# Antibody Fv against ADP-ribosylglycohydrolase

The target was an ADP-ribosylglycohydrolase from Alphaproteobacteria.

Target sequence: MTEQPNDTRHFCPGCGAPQRHFARYPWYFCSSCLETATDAEGKVLVFGNASVSGGLSWGYRDRPGERDSRALEVVCLIGGRPVLVHEARFGGVVAEPIPDRPLLDDKHVVILNRTHRLEDARARLEPVG

Starting Fv, numbered sequentially along each chain: VH: QVQLQQSGPRLVRPSQTLSLTCAISGDSITNRYNMWSWIRQSPSRGLEWLGRTESDGKWFNDYAVSVKSRITVNPDTSRNQFTLQLNSVTPEDTALYYCARFLFGYKYFDIWGQGTLVTVSS VL: QSALTQPASVSGSPGQSITISCTGTSSDVEFILRVSWYQQHPDKAPKVLLYEVTKRPSGVSSRFSGSKSGNTASLTISGLQAEDQADYHCSSLDSNYLDVFGGGTKLTVL

All structures and binding effects were computed, not measured.

## Contacts around target R24, E87 and R89

The first mutant was heavy F60→I + light Y97→E. Heavy F60 had rested against target R24, and light Y97 against target R89 and F90. The predicted verdict was an impaired binder, and the starting design was kept. No reliable pose emerged. Losing two aromatic rings probably cost packing, though neither mutation could be blamed alone.

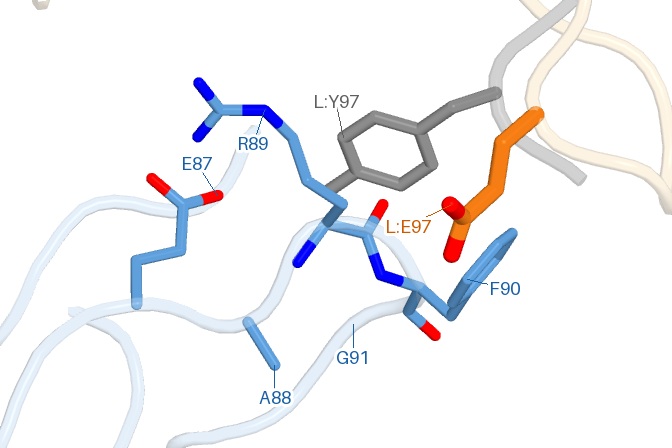
Light Y97→E, laid onto the earlier design's pose, with the old side chain in gray, the new one in orange and target E87, A88, R89, F90 and G91 in blue. Dashes in these pictures mark polar contacts in a single prediction; only those that persist from model to model count as bonds in the text.

Heavy K107→R changed a CDR-H3 lysine that formed a salt bridge with target E87 and a hydrogen bond to the backbone of target S53. Introducing it lowered the predicted affinity, and it was dropped. The arginine could not be placed with confidence. Since the charge was preserved, its larger, flat end may have fitted this site poorly.

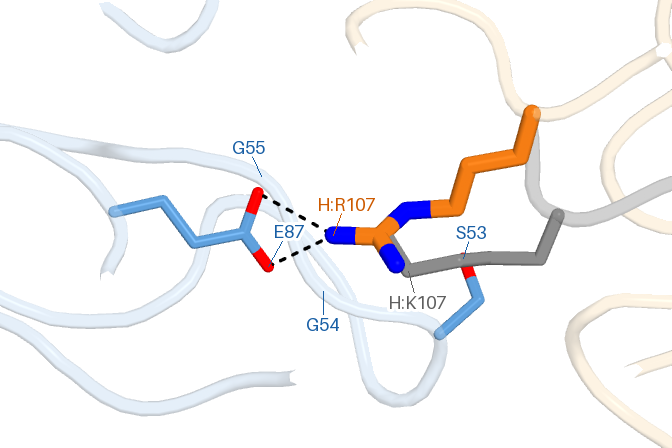
Heavy K107→R beside target S53, G54, G55 and E87.

Next came heavy M35→F + heavy D56→Y. The methionine had touched target R89, and the aspartate had paired with target R101. Binding was predicted to be stronger, making this the best design so far. Heavy F35 still met target R89. Heavy Y56 lay against target R24, Y25 and R89 and hydrogen-bonded to target H86, E96 and R101. Rings pack well against arginine, so either mutation could have supplied the gain.

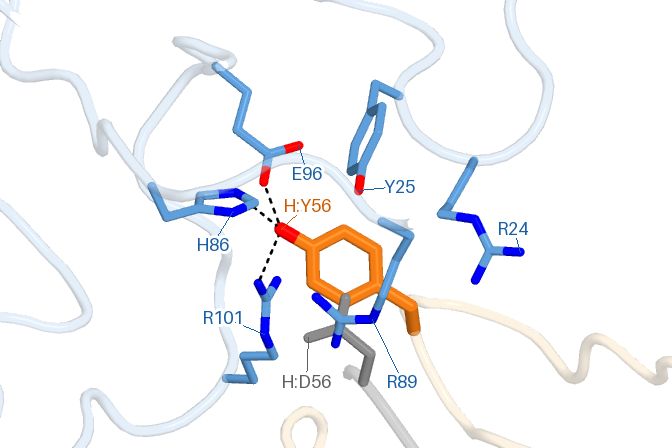
Heavy D56→Y among target R24, Y25, H86, R89, E96 and R101.

In heavy F104→I + light Y97→N, the phenylalanine had covered target E87 and R89, and the tyrosine had contacted target F90 and G91. The computed verdict was a severely impaired binder, and the pair was discarded. Its pose was uncertain, but the smaller side chains probably could not cover this stretch as the rings had.

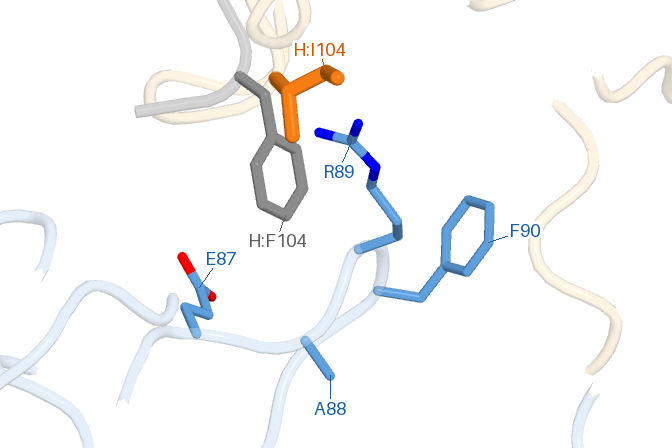
Heavy F104→I with target E87, A88, R89 and F90.

## CDR-L3 and the heavy-chain loops

Light N96→K added a positive charge at a CDR-L3 position with no lasting target contact. It left the predicted affinity about the same and was not adopted. The lysine found no steady partner either, which likely explained the result.

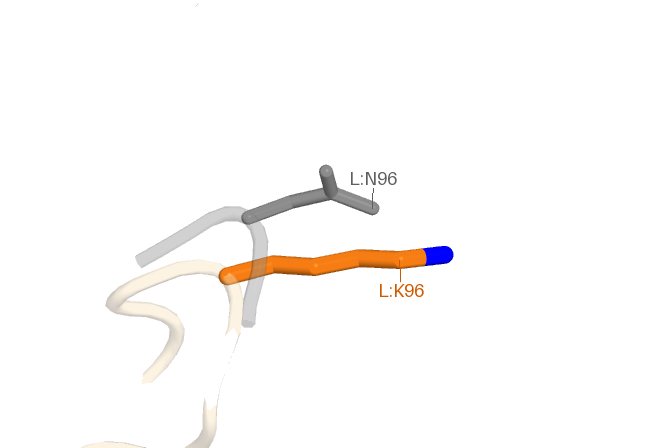
Light N96→K, with no target residue near enough to be drawn.

Heavy E54→D + heavy K107→G altered a glutamate salt-bridged to target R24 and R89 and the lysine paired with target E87. On this prediction binding was far weaker, so both original residues stayed. There was no dependable model of the complex. Aspartate may have been too short to reach both arginines, and glycine had no side chain to offer target E87.

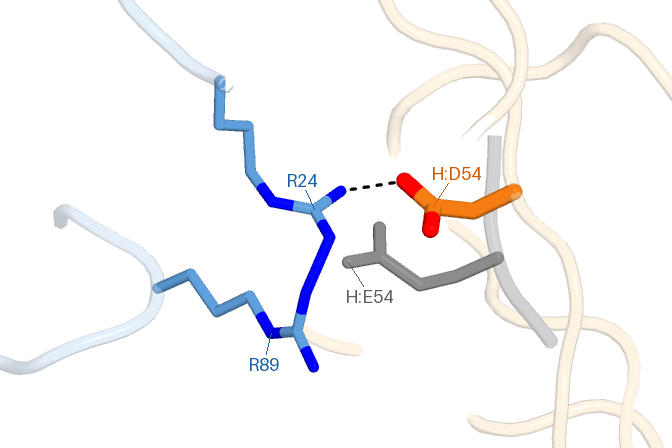
Heavy E54→D with target R24 and R89.

Heavy Y56→E + heavy F104→L replaced the tyrosine that sat among target R24, Y25, H86, R89, E96 and R101, along with the ring over target E87 and R89. The mutant was judged an impaired binder in the prediction and was set aside. Its contacts could not be assigned. Glutamate might have been repelled by target E96, or the loss might have come entirely from the leucine.

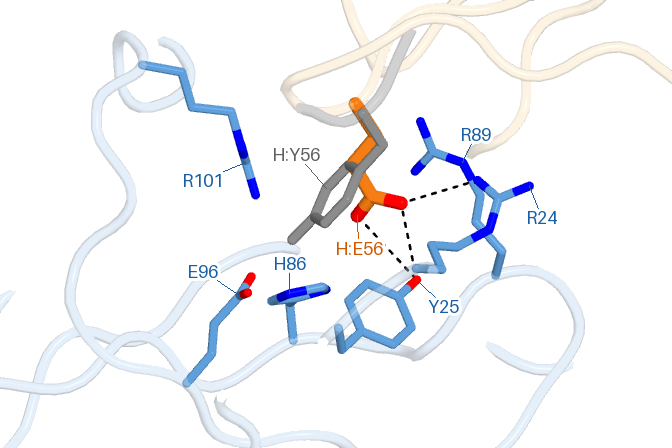
Heavy Y56→E among target R24, Y25, H86, R89, E96 and R101.

Light Y97→H exchanged the ring lying against target F90 and G91 for a smaller one. Introducing it kept the modelled affinity roughly level, and the tyrosine was retained. Histidine still touched target F90 but no longer G91, suggesting that a ring against F90 was the more important feature.

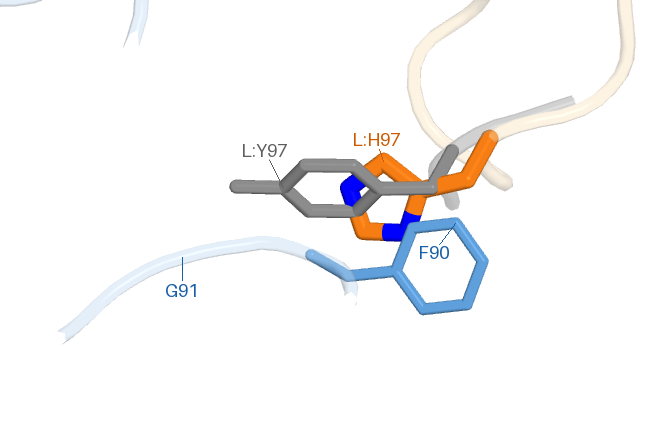
Light Y97→H beside target F90 and G91.

## Heavy-chain aromatics and nearby contacts

Heavy F60→D + heavy F104→Y + light R34→H changed residues in separate loops. Heavy F60 had touched target A23 and R24, heavy F104 target E87 and R89, and light R34 target S53. Predicted binding was weaker, and none was carried forward. Without a trustworthy pose the cause remained unclear, although even the added hydroxyl at heavy 104 could have been awkward to bury.

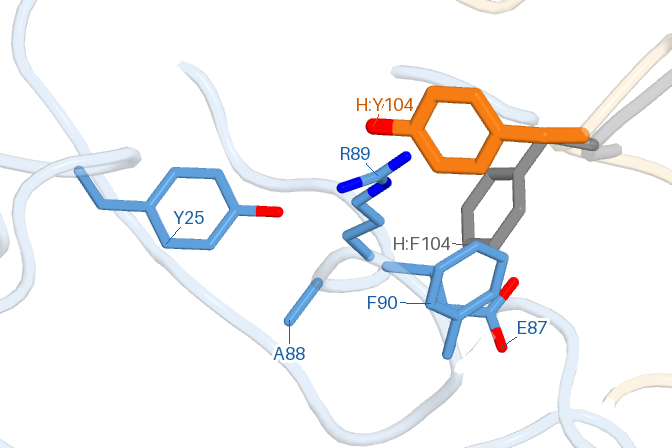
Heavy F104→Y with target Y25, E87, A88, R89 and F90.

In heavy Y33→Q + heavy F104→L, the tyrosine had leaned on target L72, E73 and L104 and hydrogen-bonded to the L72 backbone. The phenylalanine had covered target E87 and R89. The prediction returned an impaired binder, so the best design so far stood. No clear pose was found, and lost ring packing at either site was a plausible cause. Every mutant at heavy F104 had fared worse, but always with other mutations present.

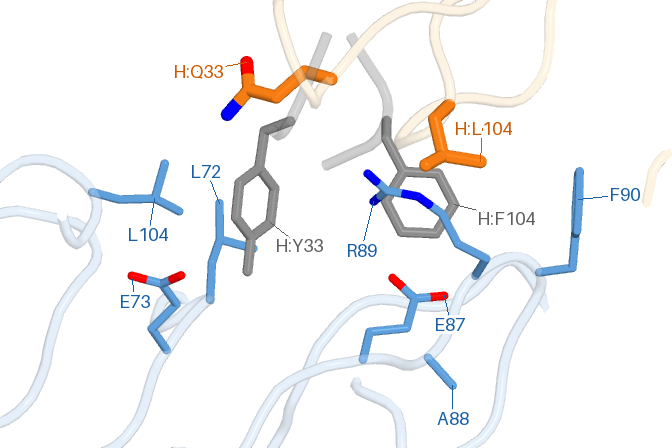
Heavy Y33→Q + heavy F104→L with target L72, E73, E87, A88, R89, F90 and L104.

Heavy E54→Q + heavy F60→E moved a negative charge within CDR-H2, from the partner of target R24 and R89 to the position touching target A23 and R24. The pair sharply lowered the predicted affinity and was rejected. The new contacts were uncertain. Neutral glutamine could not form salt bridges, and a glutamate in place of the ring apparently did not compensate.

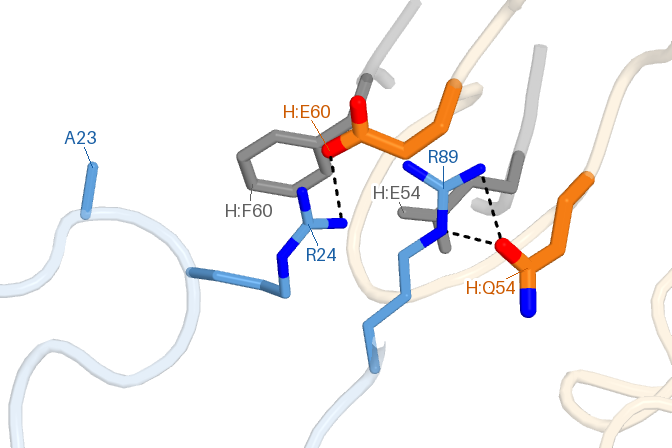
Heavy E54→Q + heavy F60→E with target A23, R24 and R89.

## The light chain and target V52 and S53

The next mutant was light L33→A + light V35→I + light N96→K. The leucine had contacted target V52 and made a backbone hydrogen bond to target S53, while the other two had no persistent contacts. Binding was computed to be stronger, and this became the best design so far.

Light A33 settled against target S53, and light R34 gained a hydrogen bond to that serine's backbone. Light I35 had no steady contact, and light K96 only grazed target F90. Heavy R32 lost its packing against target R101, and heavy Y56 lost its contact with target R89 and hydrogen bond to R101. Since light N96→K alone had been neutral, a better-seated CDR-L1 seemed the likelier explanation.

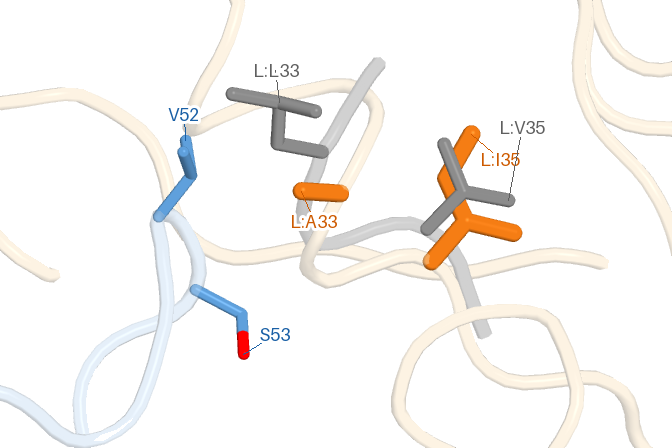
Light L33→A + light V35→I near target V52 and S53.

Light E30→G removed a side chain that had lain against target V52. Introducing it raised the predicted affinity, and it was carried forward. Glycine only brushed the valine. Heavy R32 gained packing against target L103, as did heavy E54 against target R89, while light R34 and Y97 lost hydrogen bonds to the backbones of target S53 and G91, respectively. Removing a charge beside a hydrophobic residue may have helped, or glycine may have let the loop relax.

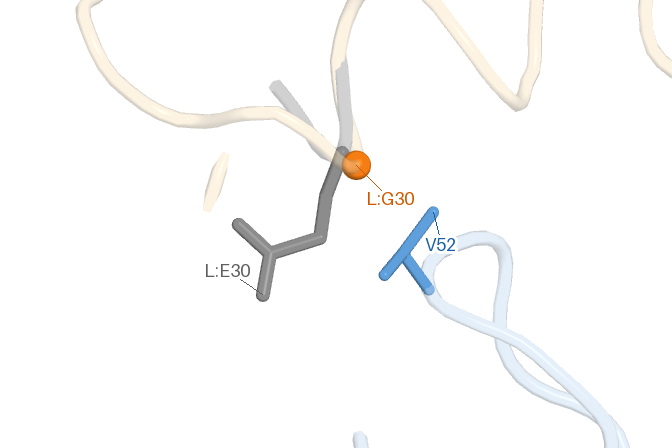
Light E30→G beside target V52.

## CDR-H2 and the target's arginines

Heavy Y56→D + heavy W59→F restored the starting aspartate and shrank a ring with no stable target contact. By then the tyrosine touched target Y25, H86, R89, E96 and R101, with hydrogen bonds to H86 and E96. On this prediction binding was stronger, and both mutations were kept.

Heavy D56 formed salt bridges with target R24, R89 and R101, despite the like charge of nearby target E96. Heavy F59 made no steady contact. Heavy Y33 traded its hydrogen bond to the target L72 backbone for one to target E73. The salt bridge from heavy D62 to target R24 and the hydrogen bond from heavy Y106 to target H108 were lost.

Aspartate had originally reached only target R101, so the intervening mutations may have positioned it better. An indirect effect of heavy F59 could not be excluded.

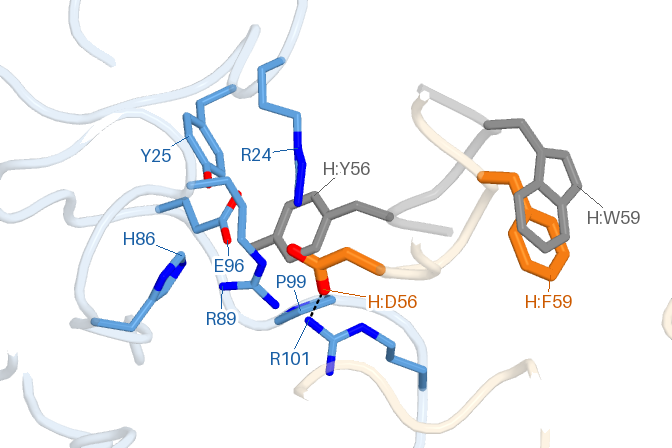
Heavy Y56→D + heavy W59→F with target R24, Y25, H86, R89, E96, P99 and R101.

## The whole interface

That mutant was the best overall, with a confidently modelled interface and far better predicted binding than the start. It carried heavy M35→F + heavy W59→F + light E30→G + light L33→A + light V35→I + light N96→K.

Final Fv: VH: QVQLQQSGPRLVRPSQTLSLTCAISGDSITNRYNFWSWIRQSPSRGLEWLGRTESDGKFFNDYAVSVKSRITVNPDTSRNQFTLQLNSVTPEDTALYYCARFLFGYKYFDIWGQGTLVTVSS VL: QSALTQPASVSGSPGQSITISCTGTSSDVGFIARISWYQQHPDKAPKVLLYEVTKRPSGVSSRFSGSKSGNTASLTISGLQAEDQADYHCSSLDSKYLDVFGGGTKLTVL

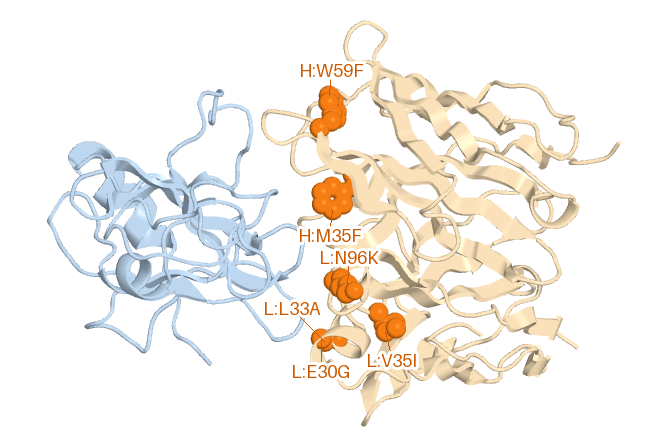
The final complex, with the target in pale blue, the binder in pale orange and the side chains that differ from the start as orange spheres.

The predictions favored meeting target R24, R89 and R101 with both acids and rings. Heavy E54 and D56 supplied the salt bridges, while heavy F35 and F104 lay against target R89 and heavy F60 against target R24. Tyrosine was also accommodated at heavy 56. Target E87 was better served by lysine than arginine at heavy 107, and target F90 accepted tyrosine or histidine at light 97. Heavy R32 and Y33 held the patch around target E73. Near target V52 and S53, the favored design had small, uncharged residues at light 30 and 33, though only the glycine was tested alone, with light R34 and E52 contacting the serine.

The predictions disfavored mutants that shortened or neutralized heavy E54, replaced heavy K107 or F104, or removed the rings at heavy 33, heavy 60 or light 97. Apart from heavy K107→R, those warnings came from combined mutations and were less certain for any single position.